# An antibody Fv against a glyoxalase-like protein

The target is a glyoxalase-like domain-containing protein from Actinomycetes.

Target sequence: MSAARFKDLCLDAADHQALADWWCAALGYVRHEGEAPGDPSGPVPIVDPAGRGPMIWLNPVPEPKTVKNRLHFDVDGDTGALLAAGATLVRARGGDISWDVLADPEGNEFCCFAPEDD

Starting Fv, numbered sequentially along each chain: VH: EVQLVESGGGLVQPGGSLRLSCAASGFTFSSFNMNWVRQAPGKGLEWVSYINMLGGVIYYADSVKGRFTISRDNAKNSLYLQMNSLRAEDTAVYYCARQYVLALLLPDDDLNAYWGQGTLVTVSS VL: DIVMTQSPLSLPVTPGEPASISCRSSQSYDPEILKALLDWYLQKPGQSPQLLIYLGSKRASGVPDRFSGSGSGTDFTLKISRVEAEDVGVYYCMQALNVMTFGQGTRLEIK

None of these binders has been made or assayed, so every structure and binding effect is a prediction.

## VH G56->Q

Replacing G56 in CDR-H2 with glutamine makes predicted binding far weaker. In the parent, this glycine forms a backbone-to-backbone hydrogen bond with target P105. The mutant has no reliable pose, perhaps because so close an approach needs glycine's small size or backbone freedom. The starting design remains the parent.

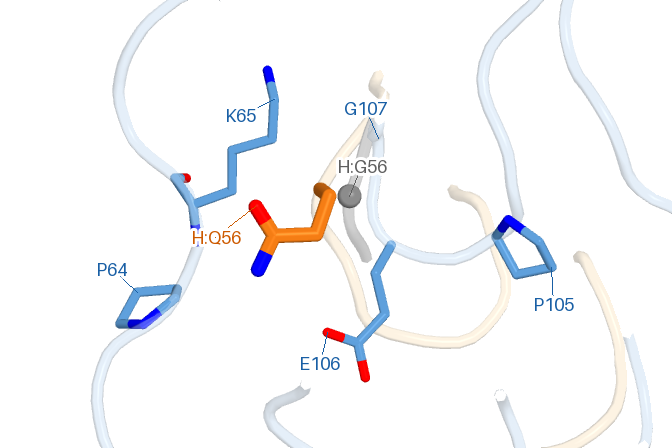
VH G56->Q near target P105, E106 and G107, with the old side chain gray, the new one orange and target residues blue. In every panel, a dashed line is a polar contact in that particular model; a bond that most other predictions lack is treated as absent in the text.

## VL L97->I

Predicted binding is essentially unchanged by this CDR-L3 replacement. Leucine rests against target L89, which isoleucine only grazes. VL Y29 picks up contact with L89 but loses its packing and hydrogen bond with target D100. These shifts may offset one another, and the parent is kept.

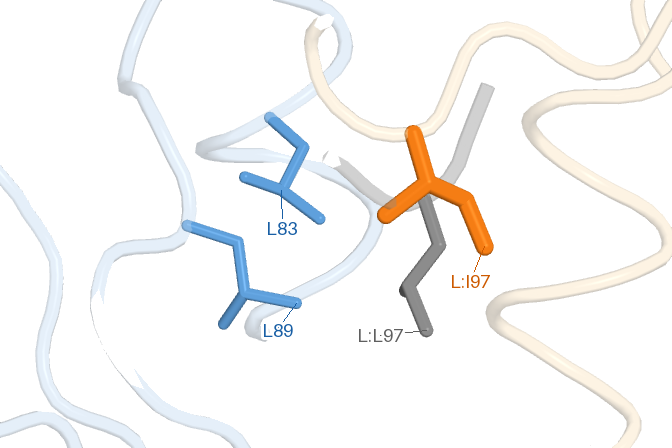
VL L97->I beside target L83 and L89.

## VH L54->D

With aspartate at this CDR-H2 position, predicted affinity decreases sharply. Leucine lies against target A18, P105 and E106, whereas the mutant cannot be placed with confidence. A short, charged side chain probably suits neither the nonpolar surfaces nor the acidic E106. Leucine stays.

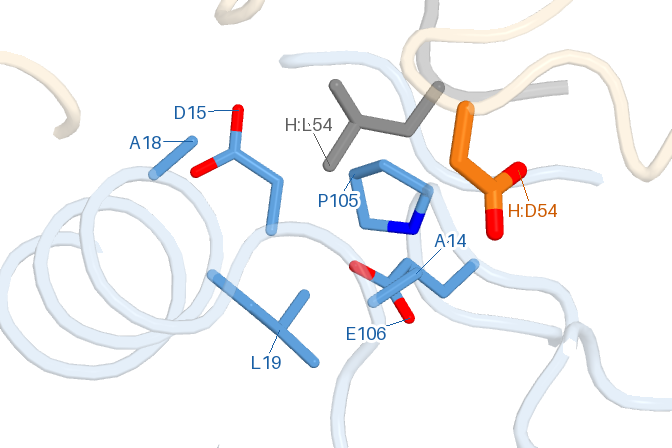
VH L54->D among target D15, A18, L19, P105 and E106.

## VH L54->K, VH L102->Y and VL Y29->H

This triple mutant ranks far lower and is discarded. In the parent, VH L54 covers target A18, P105 and E106, while VH L102 in CDR-H3 makes a backbone hydrogen bond with target A84. VL Y29 in CDR-L1 touches target A92 and hydrogen-bonds to D100. No dependable pose emerges for the mutant. Lysine may fit the leucine's site poorly, but any of the replacements could be responsible.

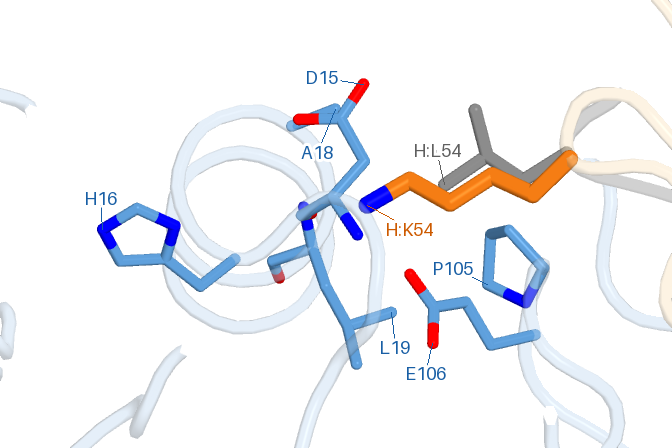
VH L54->K laid onto the parent's pose, near target D15, A18, L19, P105 and E106.

## VL L37->Y

Tyrosine at this CDR-L1 position leaves predicted affinity about the same. Where leucine only brushes target L83, tyrosine packs against it and hydrogen-bonds to the backbone of G80 and A84 in the same helix. Meanwhile, VH M53 loses contact with target W22. New hydrogen bonds need not bring a net gain, since they replace bonds to water. The replacement is not retained.

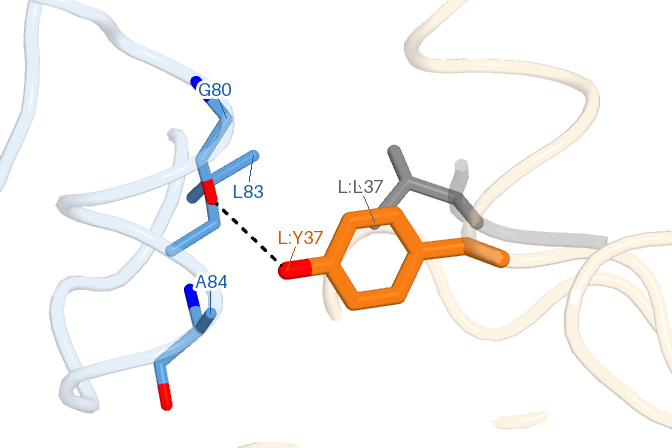
VL L37->Y beside target G80, L83 and A84.

## VL Y29->P

The proline mutant ranks about level with the parent, which is kept. Tyrosine's packing against target A92 and D100 and its hydrogen bond to D100 give way to a slight touch on A92. Elsewhere, VH L105 reaches target W22 and VL N98 reaches target T88. Either these contacts compensate or the tyrosine contributes little here.

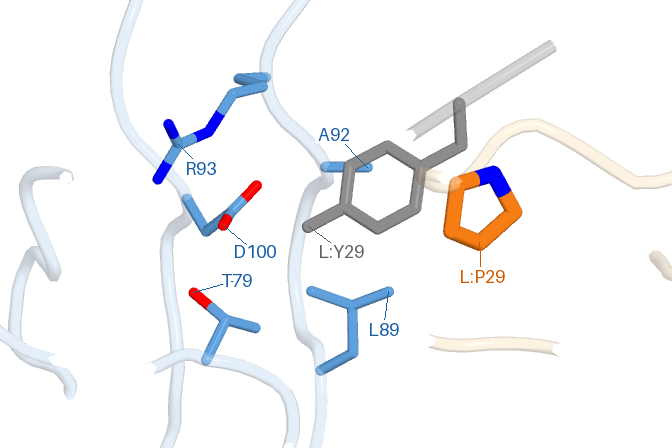
VL Y29->P near target A92, R93 and D100.

## VH V101->G

Predicted binding is improved by glycine at this CDR-H3 position. Valine makes only glancing contact with target A84, and glycine has no lasting contact at all. However, VH L105 now meets target W22, and VL Y29 meets target L89. The benefit is probably indirect, with a more flexible loop letting the Fv settle differently. This mutant becomes the parent.

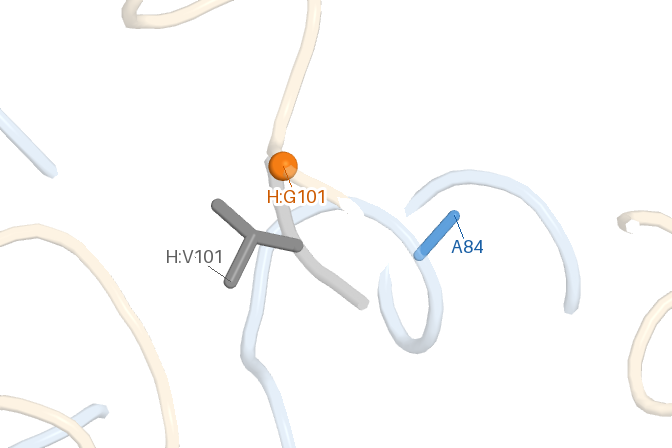
VH V101->G beside target A84.

## VH N52->S and VL L37->Y

Together, these replacements increase predicted affinity. Serine in CDR-H2 preserves asparagine's packing against target P105 and its hydrogen bond to that residue's backbone. Tyrosine keeps leucine's contact with target L83 and adds bonds to the backbone of G80 and A84. VL Y29 gains target R93, while VH L102, L104 and L105 lose target A85, A25 and W22, respectively.

The tyrosine alone was neutral in an earlier parent, which hints at a role for serine, but serine is never tried alone. Both are carried forward.

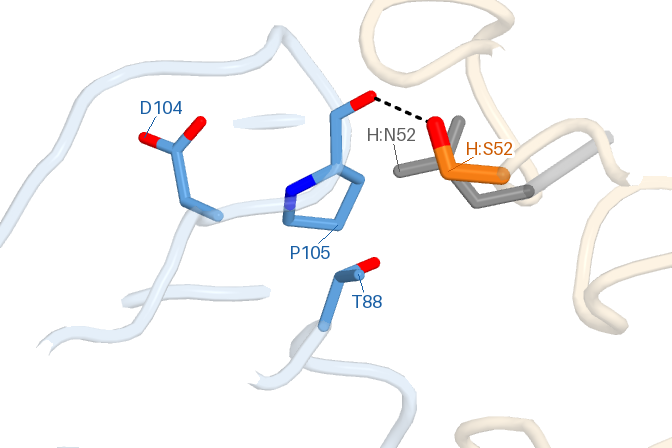
VH N52->S near target T88, D104 and P105.

## VH Y59->W, VH L104->Q and VL Y37->T

This combination is superior by the score and becomes the parent. In CDR-H2, tyrosine contacts target T88, while the larger tryptophan ring spans both T88 and V90 on the same strand. In CDR-H3, glutamine only skims target A84, which leucine packed against. Threonine at VL 37 gives up tyrosine's hydrogen bonds and its contact with target L83.

Wider coverage of the strand is a plausible source of the gain, although the effects cannot be separated. The hydrogen bonds of VL Y37 appear dispensable in this setting.

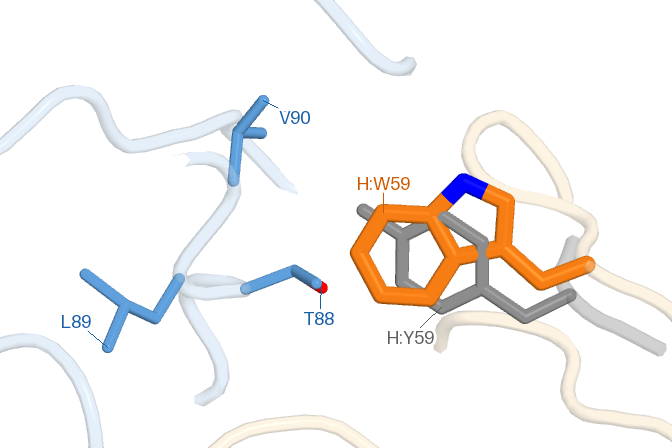
VH Y59->W beside target T88, L89 and V90.

## VH N33->G

Removing this CDR-H1 side chain greatly reduces predicted binding. Asparagine hydrogen-bonds to the backbone of target G86, and glycine has nothing to offer in its place. VL Y29, I33 and N98 also lose packing against target D100, G80 and L89, respectively. The spread of these losses suggests that asparagine helps position the whole Fv, and it is retained.

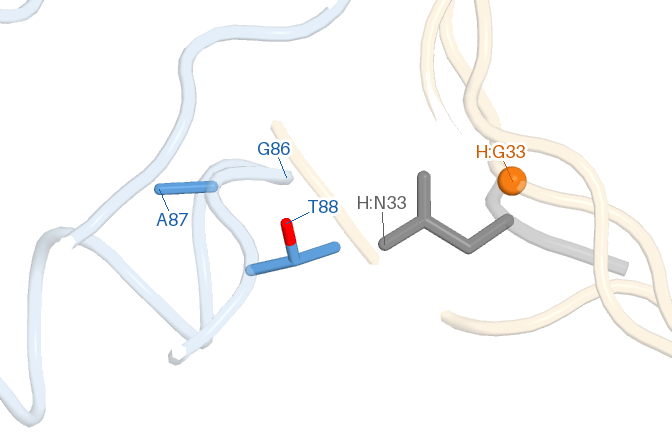
VH N33->G near target G86, A87 and T88.

## VH M53->P, VH L54->N and VH L105->I

The resulting mutant is far inferior by the score and is dropped. In the parent, VH M53 lies against target W22, G86 and P105, and VH L54 against A18, L19, P105 and E106. VH L105 in CDR-H3 has only marginal contact with target A85. The mutant's pose is uncertain. Losing adjacent hydrophobic side chains in CDR-H2 is a likely cause, and proline may also distort that loop.

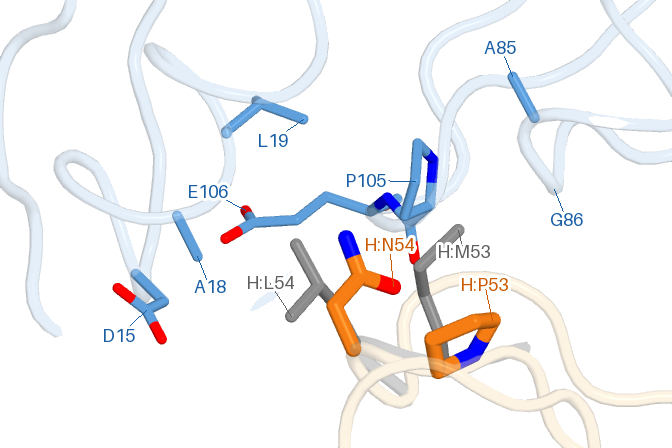
VH M53->P and L54->N laid onto the parent's pose, near target A18, L19, G86, P105 and E106.

## VH W59->Y and VH Q99->R

Predicted binding is much weaker with this pair, so neither is kept. Returning to tyrosine preserves contact with target T88 but gives up V90, and VL I33 loses target G80. At position 99 in CDR-H3, neither glutamine nor arginine steadily touches the target. The result fits a preference for tryptophan, but the contacts may not explain so large a drop, and arginine could be disturbing the Fv itself.

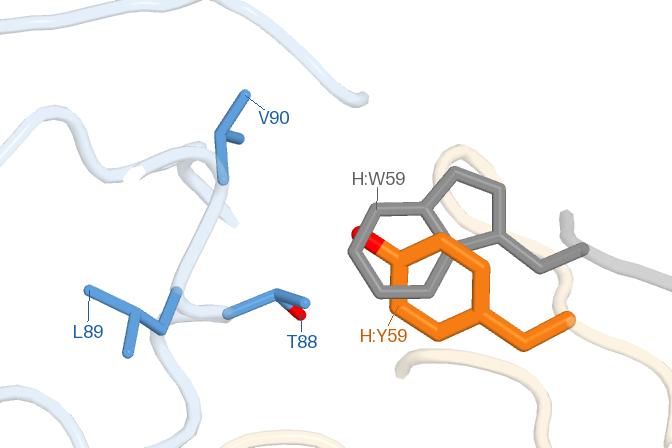
VH W59->Y beside target T88, L89 and V90.

## VH M53->V and VH L105->A

This double mutant ranks lower, and the parent stands. Methionine reaches target W22, G86 and P105, whereas the shorter, branched valine reaches only P105. Alanine loses leucine's faint contact with target A85. Position 53 may therefore need length as well as hydrophobicity, though alanine could share the blame.

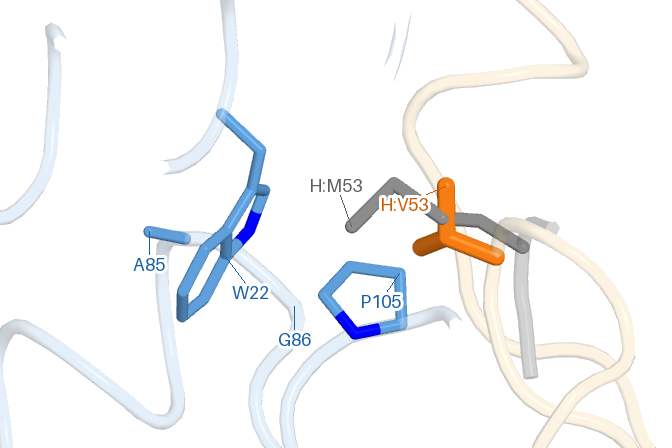
VH M53->V among target W22, A85, G86 and P105.

## VH L54->E

Glutamate causes a large decrease in predicted affinity and is not adopted. Of leucine's contacts with target A18, L19, P105 and E106, only P105 survives, and the new carboxylate sits close to the similarly charged target D15. VL N98 also loses target L89. Repulsion probably adds to the cost, but lost hydrophobic packing is the explanation that fits aspartate, glutamate, lysine and asparagine alike.

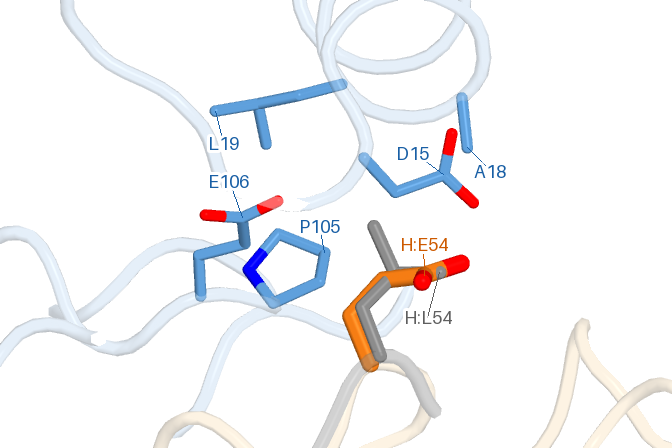
VH L54->E among target D15, A18, L19, P105 and E106.

## VH Y100->Q and VL Y29->L

With both tyrosines replaced, the mutant ranks much lower and is set aside. VH Y100 in CDR-H3 rests against target A84, which glutamine scarcely reaches. Leucine at VL 29 keeps target A92 but loses R93 and D100, including the hydrogen bond. New packing of VH L102 against target A85 and a bond from VL N98 to the target L89 backbone do not make up the difference. Since proline was tolerated at VL 29 in an earlier parent, VH Y100 may matter more, but neither replacement is isolated.

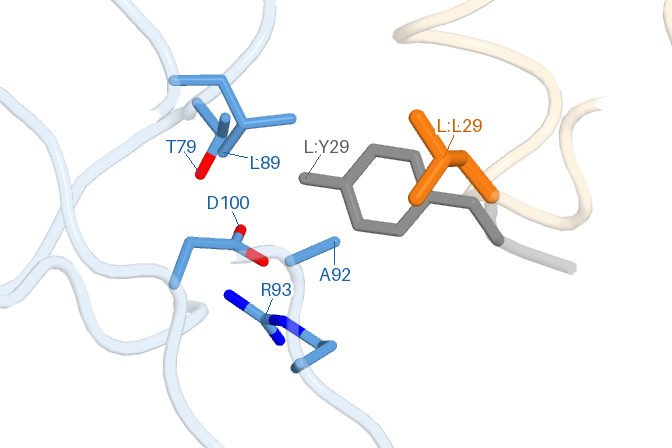
VL Y29->L near target A92, R93 and D100.

## What this target wants from a binder

The best design carries VH N52->S, Y59->W, V101->G and L104->Q, together with VL L37->T. It ranks far higher than the starting Fv, and its interface is predicted with confidence.

Final sequence: VH: EVQLVESGGGLVQPGGSLRLSCAASGFTFSSFNMNWVRQAPGKGLEWVSYISMLGGVIWYADSVKGRFTISRDNAKNSLYLQMNSLRAEDTAVYYCARQYGLAQLLPDDDLNAYWGQGTLVTVSS VL: DIVMTQSPLSLPVTPGEPASISCRSSQSYDPEILKATLDWYLQKPGQSPQLLIYLGSKRASGVPDRFSGSGSGTDFTLKISRVEAEDVGVYYCMQALNVMTFGQGTRLEIK

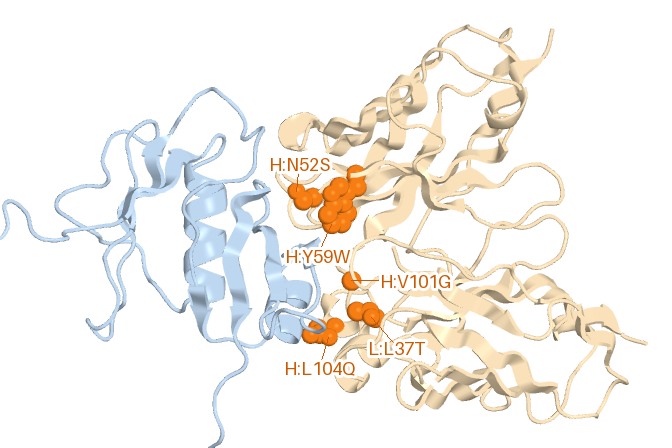
The final complex, with the target pale blue, the binder pale orange and side chains that differ from the start shown as orange spheres.

The predictions favor a CDR-H2 fitted closely around target P105. That means glycine at VH 56, leucine at VH 54 against target A18 and L19, and probably a long hydrophobic side chain at VH 53 to reach target W22. A small polar residue at VH 52 is enough to bond to the P105 backbone. In CDR-H1, VH N33 supplies an apparently important hydrogen bond to target G86.

Along the target strand, VH Y50 hydrogen-bonds to T88, and a broad aromatic ring at VH 59 seems preferred over T88 and V90. CDR-H3 meets target A84 and L83 through VH Y100 and L102, with glycine favored between them. The light chain appears more tolerant at positions 29, 37 and 97. In the final model, VL Y29 hydrogen-bonds to target D100, VL D30 forms a salt bridge with target R93, and VL L97 and N98 cover target L89.

The predictions argue most clearly against an acidic residue at VH 54, added bulk at VH 56 and removal of the VH 33 side chain. Other polar residues at VH 54, proline or valine at VH 53, arginine at VH 99 and glutamine at VH 100 are also suspect, though each appears only alongside other replacements.